A tryptophan on a short helix, with a tyrosine close by, marks the binding site on the target, a lipocalin-like domain-containing protein. The binder is a helical minibinder of 85 residues. All structures here are models, and every statement about binding is a prediction drawn from a modeled interface, not a measurement.

Target sequence: MDDLVDAWNLRDFTATRGDHTTQPLGDKPSGMLLYTAHGWMSALLTASPDTATGTSSAEADDGGKPRKTVKTVAYAGRWERTADGLVLHHVRYSHYAPWTGTTLQRAVRQNADELELTATGAGGYRLGMLWQRARA

Starting binder sequence: MSLIERLLESFDKLFDEVLEEEGIKLSEEEYEEKKKVVREALNEARKLGFDMNINNIVEYAQAYMDDDEDVYIAHMIVKKFLEQQ

Predicted starting complex, target first:
Amino acid sequence: MDDLVDAWNLRDFTATRGDHTTQPLGDKPSGMLLYTAHGWMSALLTASPDTATGTSSAEADDGGKPRKTVKTVAYAGRWERTADGLVLHHVRYSHYAPWTGTTLQRAVRQNADELELTATGAGGYRLGMLWQRARA
Amino acid sequence: MSLIERLLESFDKLFDEVLEEEGIKLSEEEYEEKKKVVREALNEARKLGFDMNINNIVEYAQAYMDDDEDVYIAHMIVKKFLEQQ
């Protein structure tokens, strides 16, 4: 049985190189990642409601009104594992339309209750997403 | 000098070329605001040492920026720069 098949709750989203780390979705992001046994996946990531995103919009002065929406990243499609342990997300539907038809590649690190998915590059950066297995 | 640093040296030209090629029409106020936001996002990616992997930069940009048009402009700037290399 593939141990990725489950529902997972988002716990953190980080961008890291060396000892420099930021949290583009704030310090309390939320969301859900679903993997099914028949090869479907769906991901929803939402920014912390009490923290602005990492954009420069913090300088906007529109009367200090609370935001009515939060930054959301959403996509779905197919998934599979590679022989070398990666997971591939074959995007069919996305909030960001240009992602449709592309493949996102993630390194996988996990234990029984936690799943870390990362994208890394030649320059040593990491985009890391920490997920926790959902419990009934 | 890293690739993203070279991109940022050409940012003004790339930004204008992308707006023209993609048919994006902006008021003067929108132009200055979007140019600032997109430049800042790419500069933050430079600080984090991002290489020029388009999917990784776009994924970062989606989380960093609120406006999907700004994400698209950043995406097209990176794509255009890489095509010129």

The tryptophan is target W99, and together with target Y96 it meets the binder's third helix. Each variant is compared with the parent sequence, the best design up to that point, and changes are always made in the binder.

The first variant, N to E at position 56, leaves computed binding about the same. In the third helix, N56 rests against target Y125, whereas the glutamate only grazes target T120 and G121.

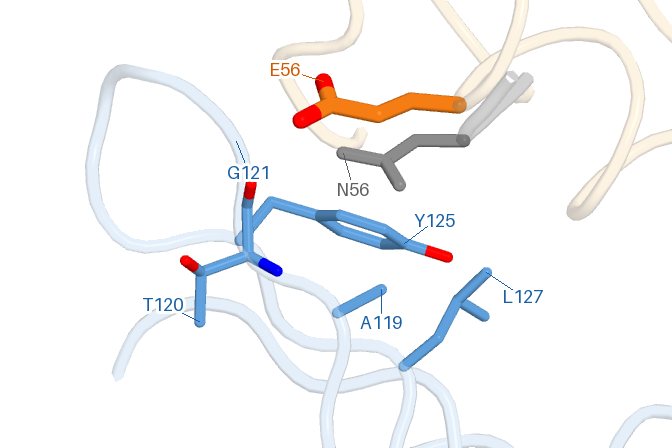
N to E at position 56 near target T120, G121 and Y125, with the old side chain gray, the new one orange and target residues blue. Each close-up shows one of several predicted models, with close polar atoms joined by dashes; only those that persist from model to model count as bonds in the text.

With D to F at position 51 and Q to Y at position 62, computed binding goes down. Binder D51, in a loop, hydrogen-bonds to the backbone of target A122, which a phenylalanine side chain cannot do. Binder Q62, in the third helix, lies against target Y96 and W99. The variant has no reliable pose, and either change could be responsible.

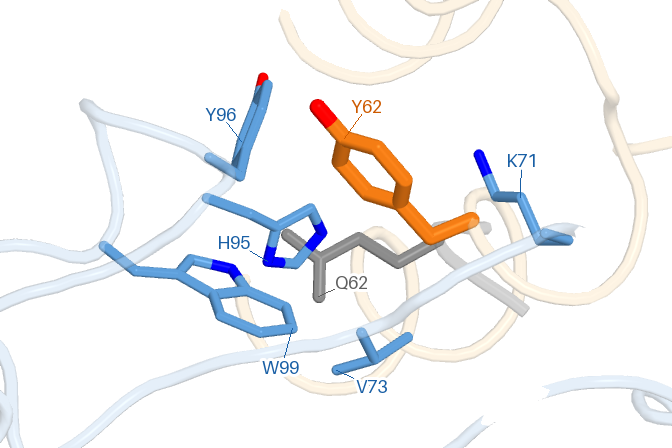
Q to Y at position 62, with target K71, Y96 and W99.

Combining L to F at position 48 with Y to V at position 64 makes little difference to computed binding. In the second helix, the phenylalanine keeps the leucine's contacts with target A15 and H20 and adds T22. The valine settles against target P24, which the tyrosine only brushed, while binder D66 loses its salt bridge to target R67. These gains and losses may cancel.

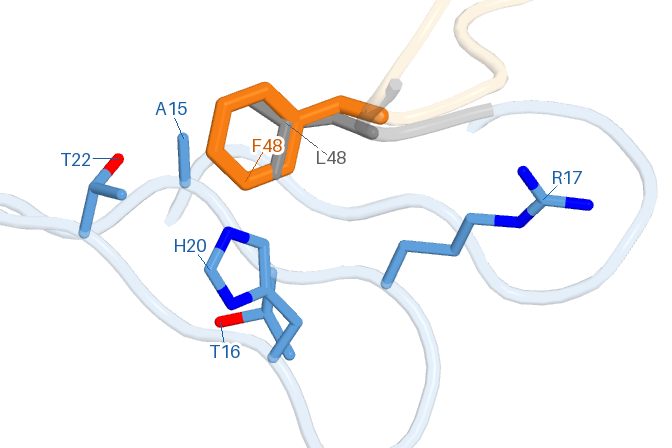
L to F at position 48, with target A15, H20 and T22.

N to D at position 56 holds computed binding roughly level. Aspartate is nearly the same shape as asparagine and still touches target Y125, although binder D51 loses its hydrogen bond to target A122.

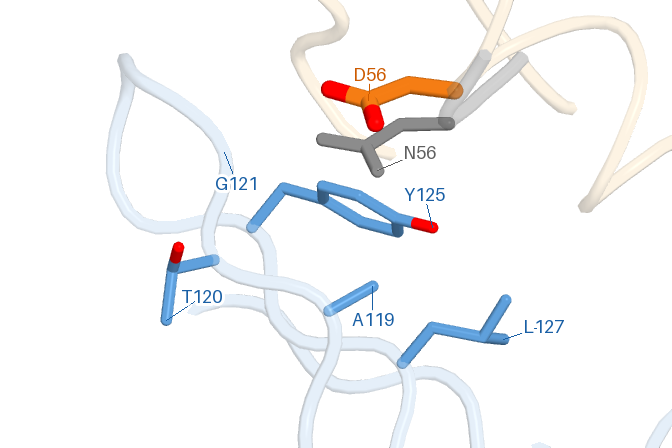
N to D at position 56, with target G121 and Y125.

When L to F at position 48 is paired with Y to L at position 72, computed binding goes down. Binder Y72, in the fourth helix, lies against target P98, and aromatic rings generally stack well on proline. Losing that ring is a plausible cause, but the change is not tested alone and the variant's placement is uncertain.

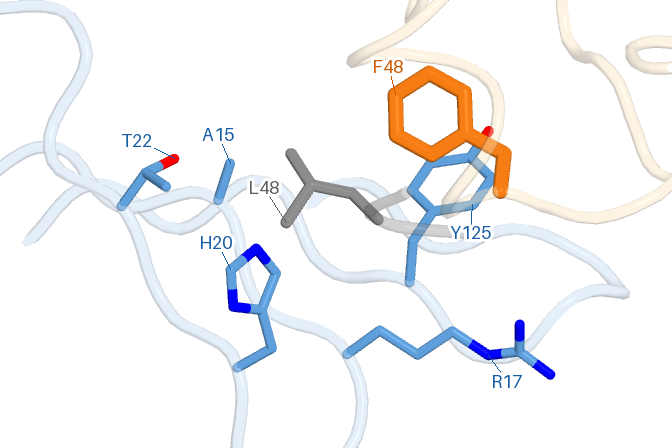
L to F at position 48 near target A15 and H20, with the variant laid onto the earlier design's pose.

L to F at position 48 together with Y to R at position 60 sends computed binding down. Binder Y60, in the third helix, covers target A15 and P24, a nonpolar surface that probably suits a charged arginine poorly. With no dependable pose and two changes, this remains an inference.

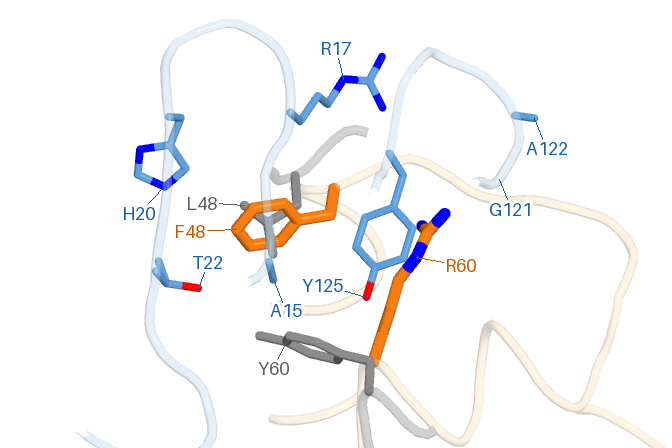
L to F at position 48 and Y to R at position 60, with target A15, H20 and Y125.

Computed binding is essentially unchanged by E to K at position 40 with N to D at position 56. Binder E40, in the second helix, has no lasting contact with the target, and N56 touches target Y125. The model cannot place this variant with confidence, so contacts do not explain the result.

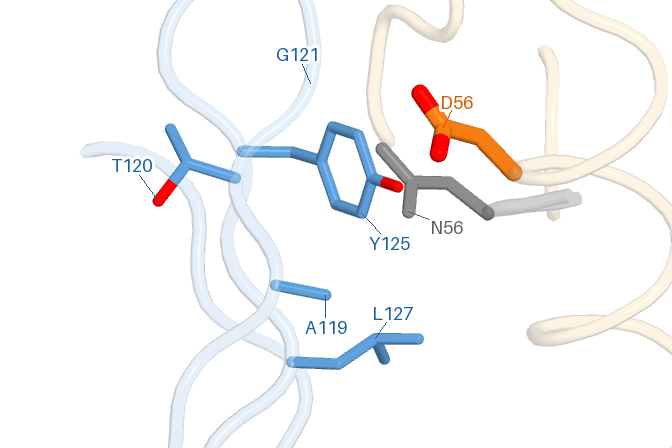
N to D at position 56, beside target T120, G121 and Y125.

E to D at position 59 with Y to M at position 64 keeps computed binding where it was. In the third helix, E59 forms a salt bridge with target R106 and touches W99 and L127. The shorter aspartate retains only the bridge. The methionine meets target P24, and binder N55 gains a hydrogen bond to the backbone of target T103, perhaps making up the difference.

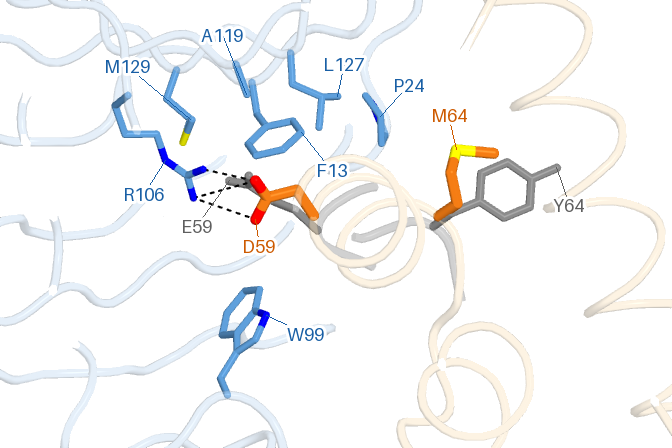
E to D at position 59 and Y to M at position 64, with target P24, W99, R106 and L127.

With K to E at position 25 and Q to L at position 62, computed binding goes up. Position 25 lies in a loop and makes no persistent target contact in either form. The leucine keeps the backbone hydrogen bond to target K71 and the contacts with Y96 and W99, and adds H95, while the bridge from binder D66 to target R67 is lost. A nonpolar side chain among these rings is the likelier source of the gain, though neither change is isolated. Both enter the parent sequence.

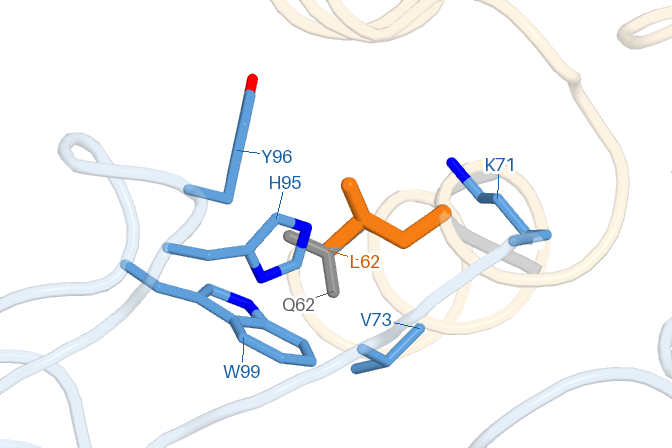
Q to L at position 62, with target H95, Y96 and W99.

D to Q at position 51 with D to A at position 68 drives computed binding sharply down. In the parent sequence, D51 hydrogen-bonds to target Y125 and the A122 backbone, and D68, in the fourth helix, forms a salt bridge with target K71. Glutamine is longer and neutral, and alanine cannot form a bridge. No pose is trustworthy, so the cost of each change is unknown.

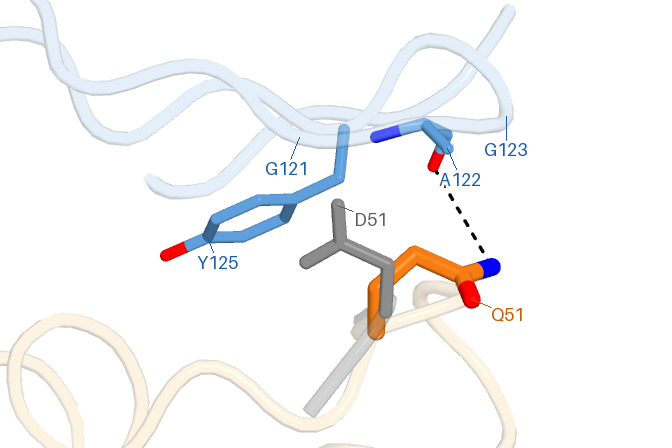
D to Q at position 51, with target G121, A122 and Y125.

For D to Y at position 68 alone, computed binding goes down. The variant's pose is unresolved, but tyrosine lacks the charge that paired with target K71 and is much bulkier, suggesting that a small acidic residue fits better here.

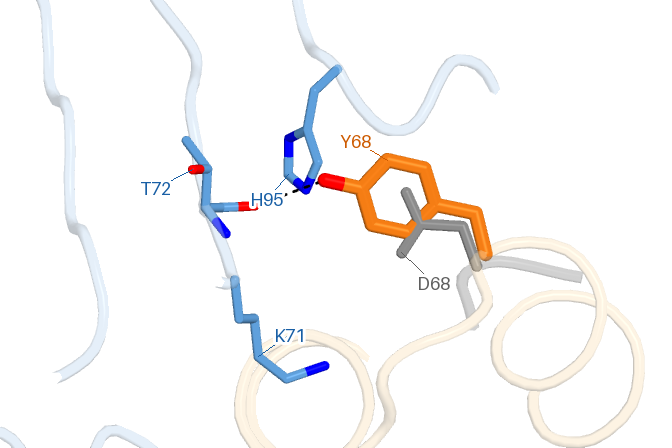
D to Y at position 68, with target K71, T72 and H95.

E to M at position 59 sends computed binding up by a wide margin. The methionine gives up the salt bridge to target R106, keeps W99 and L127, and reaches F13 and V73. Nearby, binder L62 gains contact with target V73, and binder N55 and N56 gain hydrogen bonds to target W99 and the T120 backbone, respectively. A flexible, nonpolar side chain appears to suit this hydrophobic pocket better than a carboxylate does. The change joins the parent sequence.

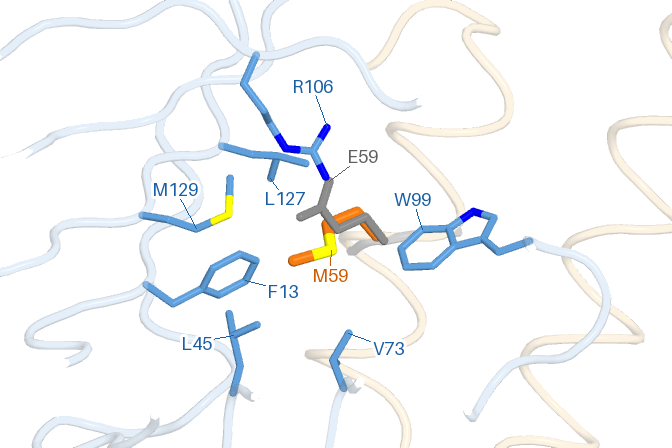
E to M at position 59, with target F13, V73, W99, R106 and L127.

With L to P at position 48 and M to Y at position 59, computed binding goes down steeply. Binder L48 now sits against target A15 and T16, and proline could distort its helix. A rigid tyrosine may not fit the pocket that M59 occupies. Without a credible pose, the two explanations cannot be separated.

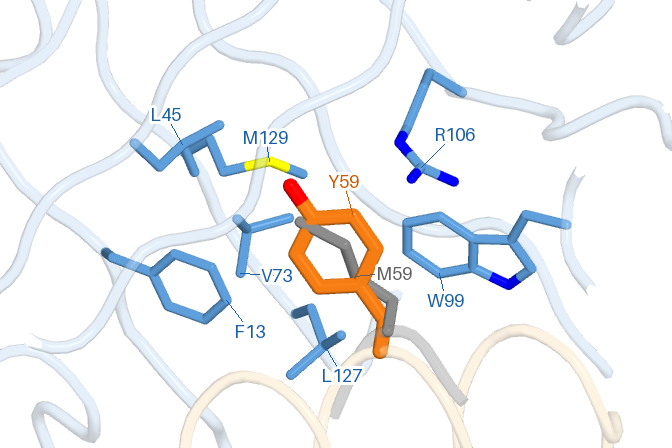
M to Y at position 59, with target F13, V73, W99 and L127.

L to W at position 48 takes computed binding far down. The tryptophan touches more of the target, adding R17, H20, T21 and T22 to A15 and T16. However, binder N56 loses its hydrogen bond to target T120, and binder L62 loses target V73. The large ring may shift the third helix out of place, so more local contact need not mean a better interface.

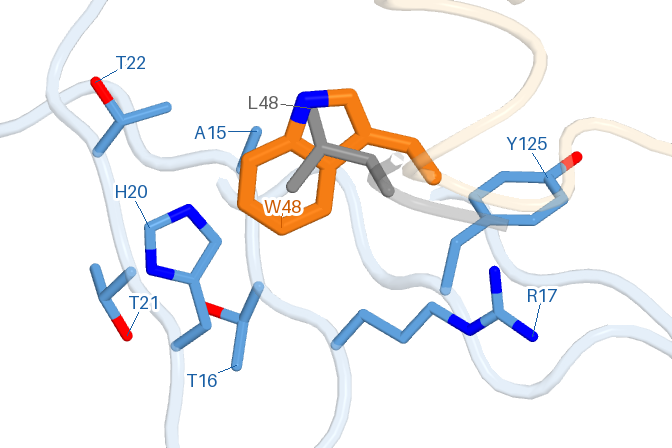
L to W at position 48, with target A15, T16, R17, H20 and T22.

Computed binding goes down heavily for F to L at position 50 with A to W at position 63. Binder F50, in a loop, leans against target Y125 and L127, and leucine offers less surface. Binder A63, in the third helix, nestles among target F13, P24 and L25, where tryptophan probably has too little room. The pose is uncertain, and both changes may contribute.

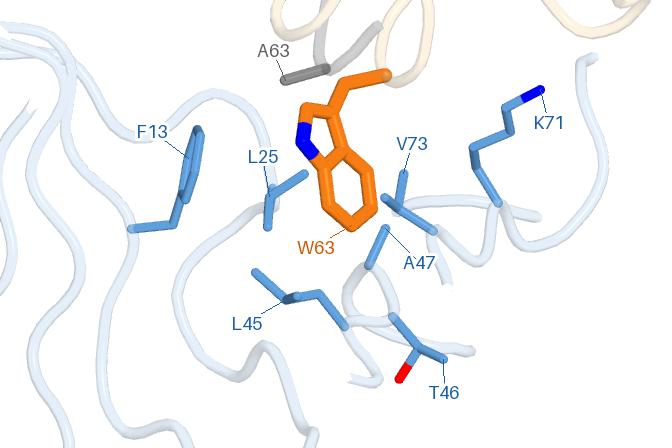
A to W at position 63, with target F13, L25 and V73.

R to K at position 6 with N to E at position 56 moves computed binding up. Position 6, in the first helix, has no stable target contact before or after. The glutamate trades hydrogen bonds to target T120 and Y125 for a salt bridge with R106, and lies against A119 and Y125. Binder G49 gains a backbone hydrogen bond with target Y125, and binder M59 reaches target M129, while binder D51 loses target G121 and Y125.

The same glutamate was neutral in the first variant, when binder E59 already paired with target R106. Methionine at 59 may have freed that arginine for a new partner, although a contribution from position 6 cannot be excluded. Both changes are kept.

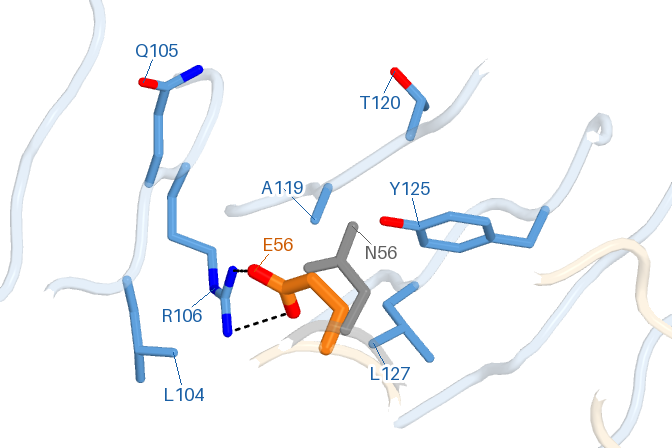
N to E at position 56, with target R106, A119 and Y125.

This variant is the best overall, with a confidently modeled interface and computed binding far above that of the starting design. It carries K6, E25, E56, M59 and L62.

Final binder sequence: MSLIEKLLESFDKLFDEVLEEEGIELSEEEYEEKKKVVREALNEARKLGFDMNINEIVMYALAYMDDDEDVYIAHMIVKKFLEQQ

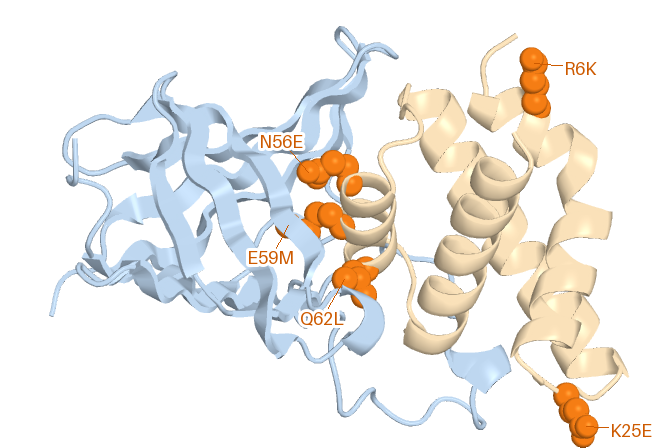
The final complex, with the target pale blue, the binder pale orange and side chains that differ from the start as orange spheres.

The predictions favor a binder whose third helix presents a nonpolar face to the target. The clearest preference is for methionine at position 59, among target F13, V73, W99, L127 and M129. Leucine at 62 and valine at 58 lie against target Y96 and W99, and a small residue appears to suit position 63. Aromatic residues at 50, 60 and 72 cover target Y125, A15 and P24, and P98, respectively, and are best retained, although each was changed only in a pair.

Around this core, the predictions favor glutamate at 56 once target R106 is free, aspartate at 51 beside the target A122 backbone, and aspartate at 68 near target K71 and H95. They argue against tryptophan at 48, where leucine suffices, and against tyrosine at 68. Less directly, they also discourage large rings at 59, 62 and 63.